The chemical problem at this site was how to grip a surface that mixes charged side chains, exposed loop backbone and hydrophobic patches on the neighbouring helices. Polar groups that give up their water need new partners, while the nonpolar patches need side chains of matching shape. The target was a retrotransposon gag domain-containing protein from Rossellomorea marisflavi, possibly a single domain of it, and the binder was an antibody Fv. All structures and binding effects here were computed, and experiments would be needed to confirm them.

Target sequence: MRTIKGAALIGEFNILLREMRQKLNEANIDEYVRKFERLYKRLGKFNRKNKDARFKAGFVKAEEGTGRVIDFLKGPGDPAVYKEALEMLKKAVELMPGDKT

Starting Fv: VH: EVQLQESGPSLVKPSQTLSLTCSVTGDSITYLLWSWIRKFPGNKLEYMGYILDEENKHYHPSLKSRISITRDTSKNQYYLQLNSVTTEDTATYYCASNFLSVWGAGTTVTVSS VL: DIVLTQSPATLSVTPGDSVSLSCRASQSISNKLHWYQQKSHESPRLLIKYATESLSGIPSRFSGSGSGTDFTLSINSVETEDFGMYFCQQRVTVNVTFGGGTKLEIK

Predicted complex (target, then binder):
């Protein structure tokens, strides 16, 4: 139950990131900040309650990656920060059961 | 560290097409959007537009009939074409990363007979 | 189009002075106002985003204030390296616009 919920949250992050890559522009940055902040709060809530040590690293990495996307959007838009966030997502997925999201 | 550098002609005749290249190093131009901006004599800045990918571009309405922004991801370059130039297009042209956070050094283009 | 009007056009000061640069928008832009510095022969540099948020590495003497239509960039104790052009910029729509600039020069 909790592992499935965590994997679903990582899946939501991936879908939202894909949407952002297709639609982000100079005018809708705040819209994406709000969307990623909601997901970040939900990941944080999940991680505080999660007792499953096997996949904890994956869920924590997903929370960190979501935070880095928010840093990118609220910051000057440094491409290196965005690339770091993508690498954190990749690591989060690799740490999940069966490489499914 | 991301760096941008503009290149192209410094002099273009009226009615011709201005073509500029932005060469990007330190990261891939396949990430997010890349912009063109120009600064006129007198220090007025104009945002010209951006490219996200081949299907997702934006051009300032005043330039929409004359401007094209394209890219070549294999060269990590993106391009500005401005058709039918006049002396009013004399400016320093900049390329910039998303959110205008990192700018190239700029290249000055004079449109003159 | 959202017009940004900067004043004064030129500000002549002595190093050590404190100054305020004004940017006024033709309509409310909430906090979506950004400040750039451009020194001679350099590319523009982003100083302040979203009216008040300083970027990492920007000297603490730079600060921004305001919301809606009236915005201010303040420089406390101007240093010789601060002389140059300052531009405000808005990104409320994809039709990004800049103010006309304020030239900060030595008296």
């Amino acid at each position: 139950m909790r592992t499935i919920k965590g994997a679903a949250l990582i899946g939501e992050f991936n879908i939202l990131l894909r949407e952002m890559r297709q639609k982000l522009n100079e005018a809708n940055i705040d819209e994406y900040v709000r969307k990623f902040e909601r997901l970040y709060k939900r990941l944080g809530k999940f991680n505080r309650k999660n007792k499953d040590a096997r996949f904890k690293a994956g869920f924590v990495k997903a929370e960190e990656g979501t935070g880095r996307v928010i840093d990118f959007l609220k910051g000057p838009g440094d491409p290196a920060v965005y690339k770091e966030a993508l690498e954190m997502l990749k690591k989060a997925v690799e740490l999940m059961p069966g490489d499914k999201t | 560290e991301v760096q941008l550098q503009e290149s192209g002609p410094s002099l273009v005749k009226p009615s011709q097409t201005l073509s500029l290249t932005c060469s990007v190093t330190g990261d891939s131009i396949t990430y997010l959007l890349w912009s063109w901006i120009r600064k006129f004599p007198g220090n007025k800045l104009e945002y010209m537009g951006y490219i996200l990918d081949e299907e997702n571009k934006h051009y300032h309405p005043s330039l929409k009939s004359r401007i094209s922004i394209t890219r070549d991801t294999s060269k990590n370059q993106y391009y500005l074409q401005l058709n039918s130039v006049t002396t009013e297009d004399t400016a320093t042209y900049y390329c910039a990363s998303n959110f205008l956070s990192v700018w190239g050094a700029g290249t000055t283009v004079t449109v003159s007979s | 189009d959202i017009v940004l009007t900067q004043s004064p056009a030129t500000l002549s000061v002595t190093p050590g002075d404190s100054v305020s640069l004004s940017c006024r928008a033709s309509q409310s832009i909430s906090n979506k106002l950004h400040w750039y510095q451009q020194k001679s022969h350099e590319s523009p540099r982003l100083l302040i985003k979203y009216a008040t948020e300083s970027l990492s590495g920007i000297p603490s003497r730079f600060s921004g204030s305001g919301s809606g239509t009236d915005f201010t960039l303040s420089i406390n104790s101007v240093e010789t390296e601060d002389f140059g052009m300052y531009f405000c910029q808005q990104r409320v729509t994809v039709n990004v616009t800049f103010g006309g600039g304020t030239k900060l020069e030595i008296k």

Numbering runs sequentially along each chain and follows no antibody scheme. Binder residues carry VH or VL, and residues without a chain label belong to the target. Each trial was built on, and compared with, the incumbent, meaning the best design up to that point.

## Trial 1: VH L33->Y

With VH L33->Y in CDR-H1, the design ranked far better and became the incumbent. The starting Fv could not be placed on the target with confidence, so the leucine had no reliable contacts to compare. The tyrosine lay along the target loop at L24, N25 and E26, and hydrogen-bonded to both the side chain and the backbone of E26. A broad ring tipped with a hydroxyl probably suited this loop because it could cover the surface and satisfy polar groups at once.

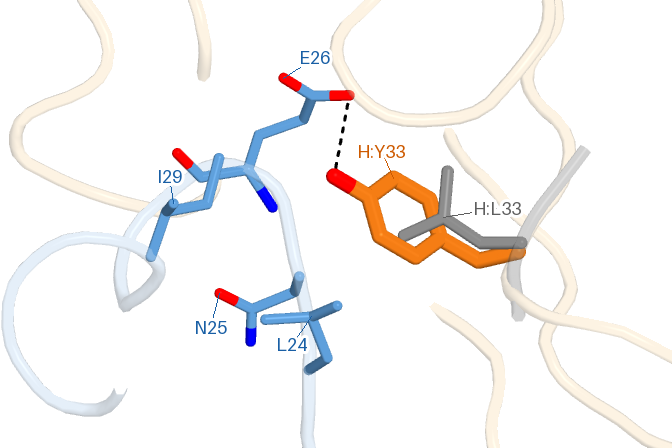
VH L33->Y near L24, N25, E26 and I29, with the old side chain in gray, the new one in orange and target residues in blue. These views use one predicted model apiece and draw its polar contacts as dashes; the text follows the consensus of the predictions, so the two can differ.

## Trial 2: VH L100->R

VH L100->R in CDR-H3 was predicted to bind far worse. The leucine had rested against E26 and hydrogen-bonded to it through its own backbone. Arginine replaced those contacts with a salt bridge, but the backbone bond from VH F99 to E26 disappeared too, as did the bonds from VH Y33 and VH N98 to the backbones of E26 and G77. The charge pair apparently could not pay for the disturbed network around it.

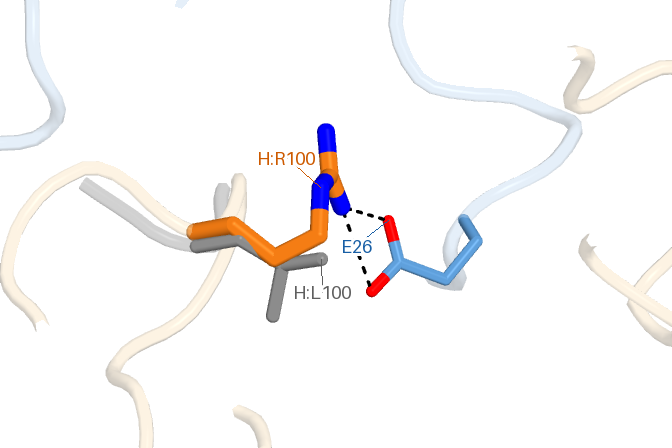
VH L100->R beside target E26.

## Trial 3: VH Y33->R/VH Y50->F

The pair VH Y33->R/VH Y50->F scored far below the incumbent. VH Y33 had held the L24 to E26 stretch, and VH Y50 in CDR-H2 had leaned on N25. After the change, the model no longer settled on a credible complex. Losing the ring at VH 33 was a plausible cause, given trial 1, but the removal of the VH Y50 hydroxyl was not tested separately.

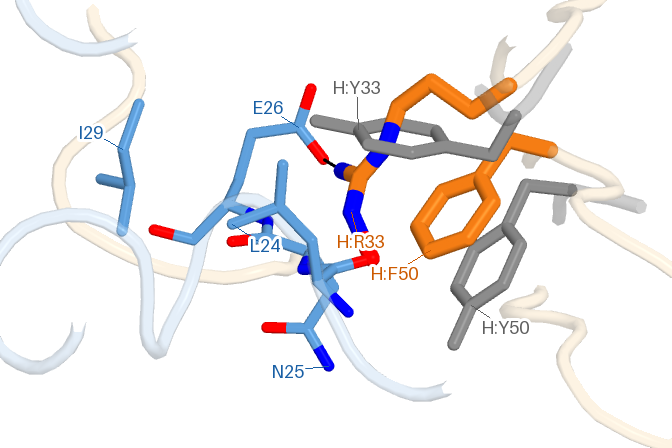
VH Y33->R/VH Y50->F, shown with L24, N25, E26 and I29.

## Trial 4: VH S97->A

After VH S97->A in CDR-H3, the modelled interaction got weaker. The serine had only grazed E26, and the alanine made no consistent contact with the target, while VH L32 gained one with L24. These small shifts did not explain the drop. The serine hydroxyl may have helped to shape its own loop.

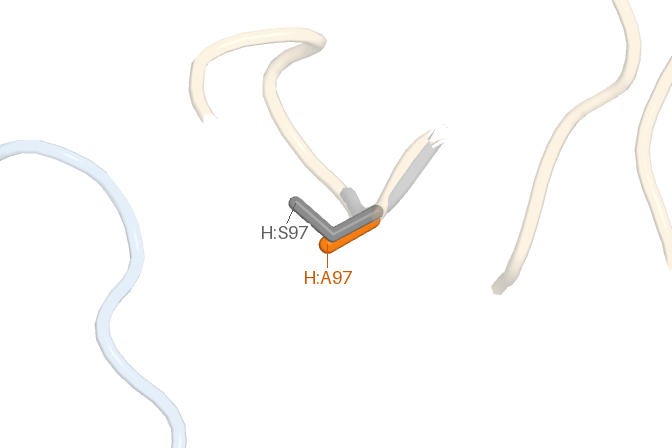
VH S97->A, with no target residue near enough to be drawn.

## Trial 5: VL R91->A

VL R91->A in CDR-L3 was predicted to be advantageous and was carried forward. The arginine had lain against E26 and formed a salt bridge with it, whereas alanine kept only the close contact. Elsewhere, framework residue VL K49 gained a hydrogen bond to the backbone of L73, and VH F99 lost touch with L24.

Giving up a salt bridge can pay when the charged side chain is bulky and costly to strip of water. E26 already had neutral hydrogen-bond partners in VH, so the smaller residue may have let the Fv settle more comfortably around it.

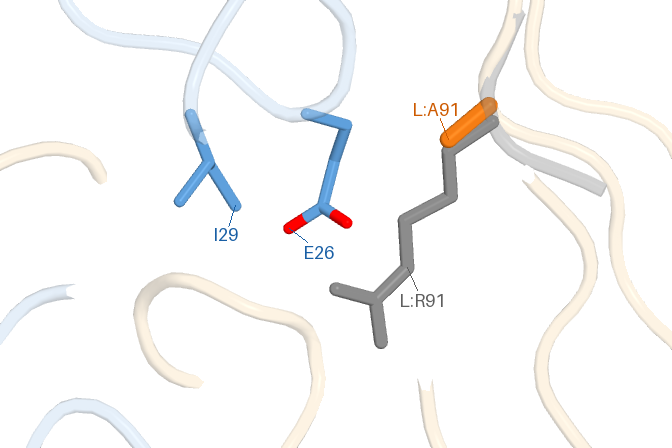
VL R91->A with target E26 and I29.

## Trial 6: VH Y33->Q

VH Y33->Q ranked far worse than the new incumbent. Glutamine merely brushed L24, N25 and E26 and reproduced none of the tyrosine's hydrogen bonds. The backbone bonds from VH F99 and VH L100 to E26 also went, along with the bond from VH N98 to G77. New contacts from VH T30 and VH Y31 to R21 did not compensate. A flexible polar side chain seemed a poor substitute for a rigid ring.

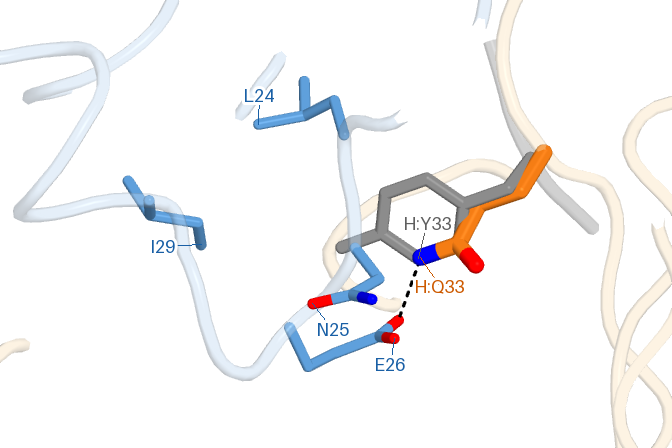
VH Y33->Q next to L24, N25, E26 and I29.

## Trial 7: VH L32->P/VH Y33->H

Combining VH L32->P/VH Y33->H made the modelled interaction much weaker. Proline kept the leucine's contacts with F72 and Y82 and added L24. Histidine still touched N25 and hydrogen-bonded to the E26 side chain, but it lost L24 and the bond to the E26 backbone. VH L100 also lost its backbone bond to E26, and VL A91 no longer touched that residue. The shorter ring may have lacked reach, or proline may have strained CDR-H1, and this trial could not separate the two.

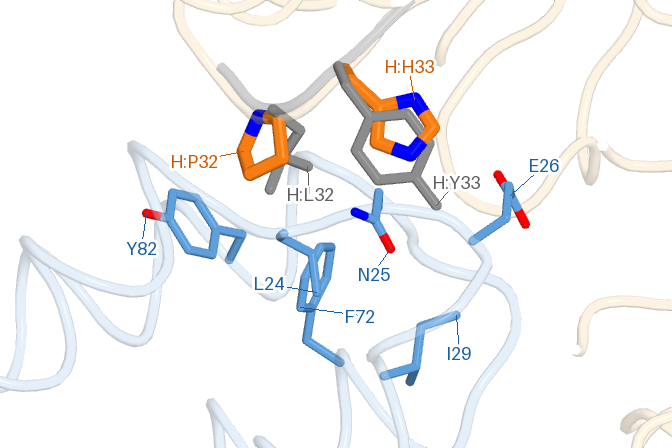
VH L32->P/VH Y33->H among L24, N25, E26, I29, F72 and Y82.

## Trial 8: VH L100->G

VH L100->G was predicted to be severely damaging. Glycine was left with only a glancing contact to E26 and no backbone hydrogen bond to it. Its neighbours suffered as well: VH F99 lost its backbone bond to E26, and VH S101 lost its bond to the backbone of P76. Taken with the arginine result, this suggested that leucine helped hold the CDR-H3 backbone in the shape that bound E26. A side chain can matter for bonds that it does not make itself.

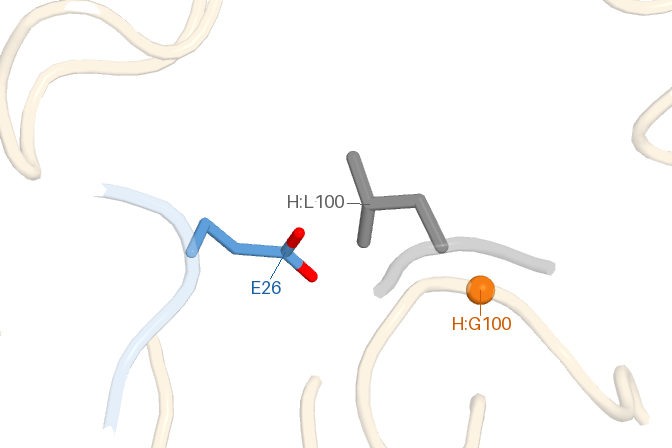
VH L100->G beside target E26.

## Trial 9: VH Y33->P

The design carrying VH Y33->P scored far below the incumbent. Proline made only faint contact with L24, N25 and E26, the tyrosine's hydrogen bonds were gone, and VH L100 again lost its backbone bond to E26. Proline's compact ring folds back onto its own main chain, so it probably had neither the reach nor the polar tip that this spot needed.

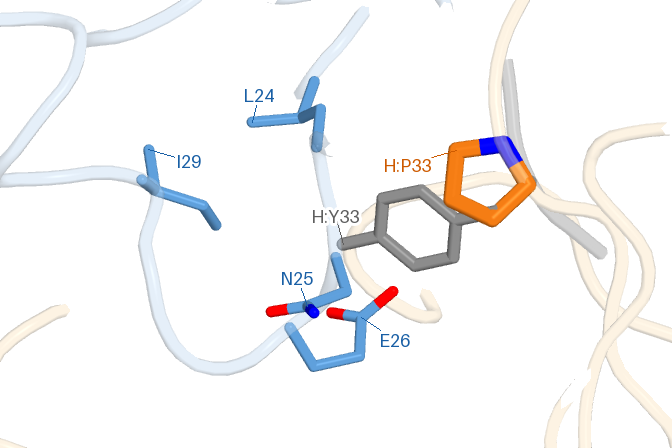
VH Y33->P with target L24, N25, E26 and I29.

## Trial 10: VH Y33->L

VH Y33->L, which restored the starting residue, was predicted to bind far worse. Leucine touched only N25 and could offer no side-chain hydrogen bond to E26. The losses spread to the contacts of VH L52 with K23 and VH F99 with P76, and to the backbone bond from VH L100 to E26. The predicted benefit of tyrosine therefore held with VL A91 in place too.

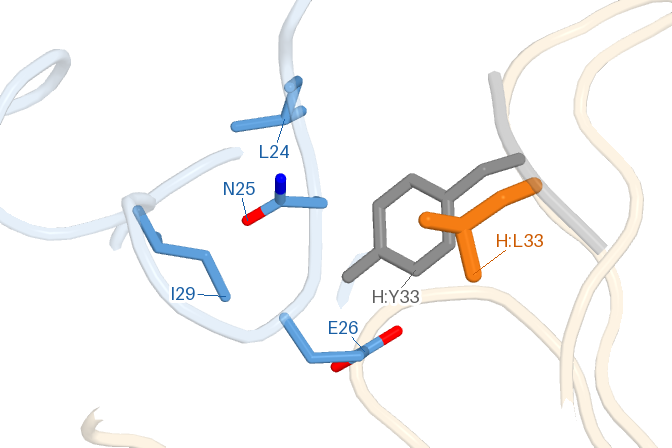
VH Y33->L near L24, N25, E26 and I29.

## Trial 11: VH F99->I

With VH F99->I in CDR-H3, the design ranked far worse. The phenylalanine had spanned I29, F72, L73, P76 and G77 while its backbone bonded to E26. Isoleucine kept that bond and the hydrophobic contacts with I29, F72 and L73, but no longer reached P76 or G77. The bond from VH N98 to the G77 backbone and the contact of VH L52 with K23 were lost as well. Hydrophobicity alone appeared insufficient, and the flat ring probably served to bridge the helical patch and the adjoining loop.

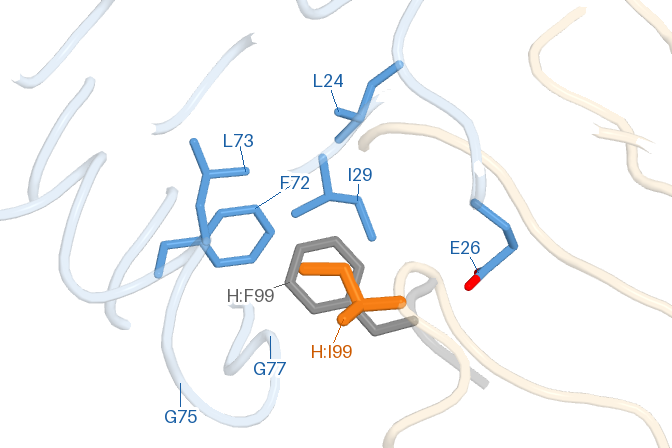
VH F99->I among L24, E26, I29, F72, L73, G75 and G77.

## Trial 12: VH Y33->I

The modelled interaction got much weaker with VH Y33->I. Isoleucine stayed against N25 and E26 but lost L24 and the hydrogen bonding. As with leucine, the contacts with K23 and P76 from VH L52 and VH F99 went, and so did the VH L100 backbone bond to E26. That bond had now vanished in every VH Y33 replacement that gave a usable complex, suggesting that the tyrosine also positioned E26 for CDR-H3.

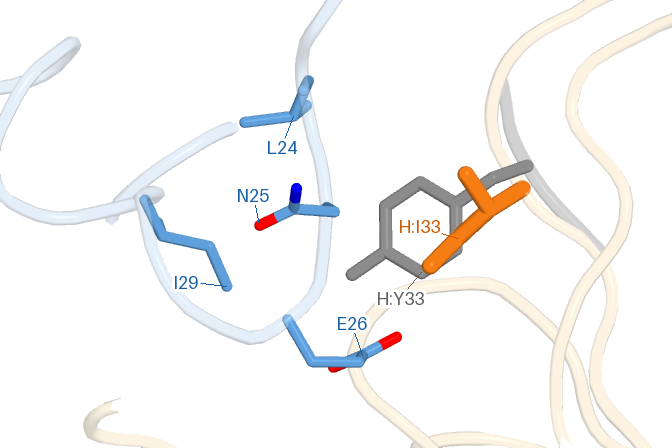
VH Y33->I alongside L24, N25, E26 and I29.

## Trial 13: VL V94->L

VL V94->L in CDR-L3 was predicted to be tolerated, ranking about level with the incumbent, which stayed in place. Valine had touched N25, and the longer leucine reached A27 as well. Meanwhile VH F99 gained L24, but VL V96 lost E26 and VH L52 lost K23. The position seemed to have room for a larger side chain, with the gains and losses roughly cancelling.

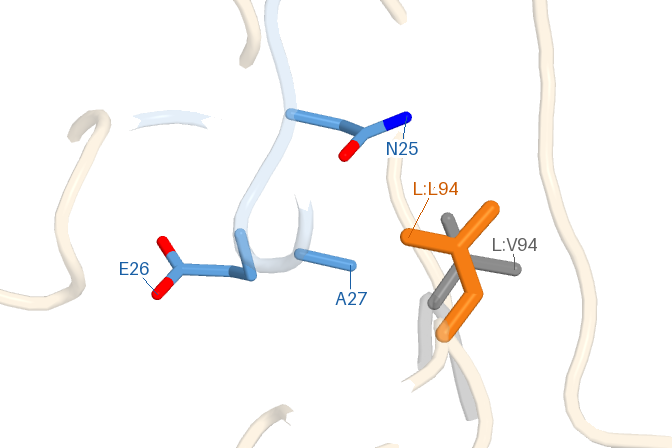
VL V94->L with target N25, E26 and A27.

## Trial 14: VH Y31->D/VH L100->H

VH Y31->D/VH L100->H scored far below the incumbent. The CDR-H1 tyrosine had covered Y82, K83 and L86 on a target helix, whereas aspartate kept only Y82 and formed no salt bridge with K83. Histidine remained against E26 and hydrogen-bonded to it, but the backbone bond made by leucine was gone, as was the bond from VH N98 to G77. Reduced coverage of the helix and a disturbed CDR-H3 were both plausible costs, and neither was isolated.

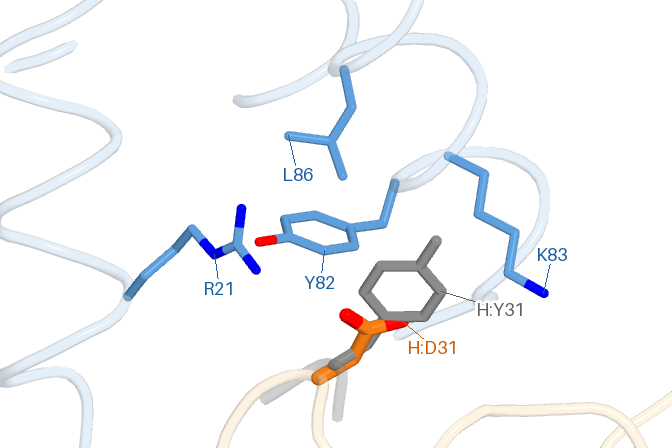
VH Y31->D with target R21, Y82, K83 and L86.

## Trial 15: VL V96->N

VL V96->N in CDR-L3 was predicted to bind worse. Valine had sat snugly against E26, while asparagine hardly reached it and made no hydrogen bond. VL A91 also lost contact with E26, although VH Y47 gained it. A glutamate has a nonpolar stem as well as a charged tip, and valine may have made a better wall for it than an amide left without a target partner.

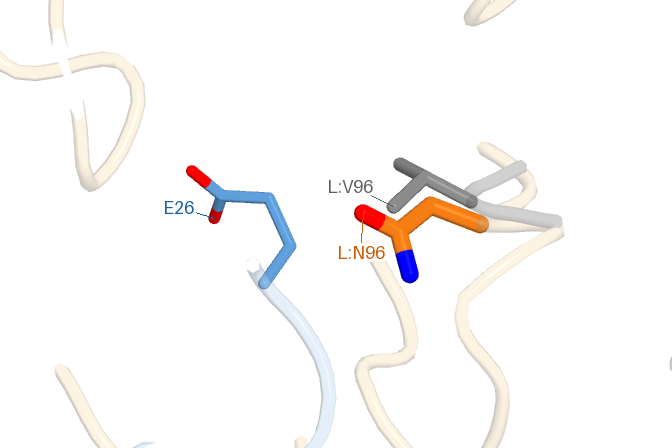
VL V96->N beside target E26.

## Trial 16: VH T30->D/VH L52->S

With VH T30->D/VH L52->S the design ranked better, and it became the incumbent. The CDR-H1 threonine had made no lasting contact, whereas aspartate formed a salt bridge with R21 and also bonded to it through its backbone. In CDR-H2, leucine had lain against Q22 and K23. Serine gave up K23, kept Q22 and added a hydrogen bond to the Q22 backbone. Further contacts appeared between VH Y31 and R21 and between VH F99 and L24, and VL Q89 hydrogen-bonded to E26.

Both new side chains plausibly suited this polar end of a helix, where a charge pair could probably stay partly solvated. Because they arrived together, neither could be credited alone.

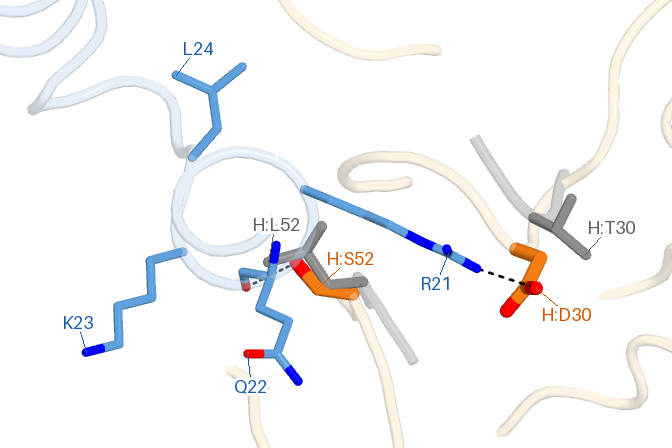
VH T30->D/VH L52->S near R21, Q22, K23 and L24.

## Trial 17: VH F99->G

VH F99->G was predicted to be highly damaging. Glycine kept the backbone hydrogen bond to E26 but lost all of the ring's contacts with L24, I29, F72, L73, P76 and G77. As with isoleucine, retaining that bond was not enough, which pointed to the ring's coverage of the patch as a major contribution.

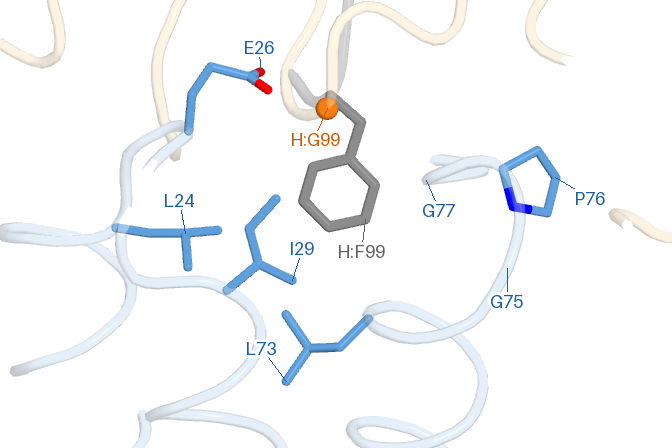
VH F99->G among L24, E26, I29, L73, G75, P76 and G77.

## The resulting design and what the predictions favor

The best design overall came from trial 16 and carried VH T30->D/VH L33->Y/VH L52->S/VL R91->A. It ranked far better than the start, and its interface was predicted with confidence.

Final Fv: VH: EVQLQESGPSLVKPSQTLSLTCSVTGDSIDYLYWSWIRKFPGNKLEYMGYISDEENKHYHPSLKSRISITRDTSKNQYYLQLNSVTTEDTATYYCASNFLSVWGAGTTVTVSS VL: DIVLTQSPATLSVTPGDSVSLSCRASQSISNKLHWYQQKSHESPRLLIKYATESLSGIPSRFSGSGSGTDFTLSINSVETEDFGMYFCQQAVTVNVTFGGGTKLEIK

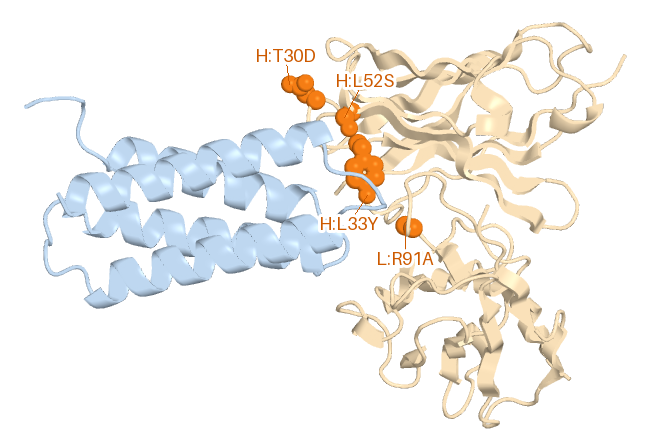
The whole final complex, with the target in pale blue, the binder in pale orange and side chains that differ from the start as orange spheres.

The predictions favored an interface built around target E26, held by neutral hydrogen-bond donors and enclosed by nonpolar side chains. That meant tyrosine at VH 33, for both its ring and its hydroxyl, and leucine at VH 100, where it appeared to support the CDR-H3 backbone bonds. Alanine at VL 91 and valine at VL 96 suited the surrounding wall, and serine was preferred to alanine at VH 97 for reasons the contacts left unclear.

The other anchor was phenylalanine at VH 99, spread across L24, I29, F72, L73, P76 and G77. Around these anchors, aspartate at VH 30 and serine at VH 52 were favored as a pair against R21 and Q22, and VL 94 accepted either valine or leucine. VH Y31 and VH L32 covered the area around Y82, though neither was tested alone.

The changes to avoid, by these predictions, were replacing the ring at VH 33, shrinking VH 99, putting glycine at VH 100 or swapping VL V96 for asparagine. Arginine aimed at E26 was also disfavored: at both VH 100 and VL 91 it formed a salt bridge, yet ranked worse than a nonpolar residue.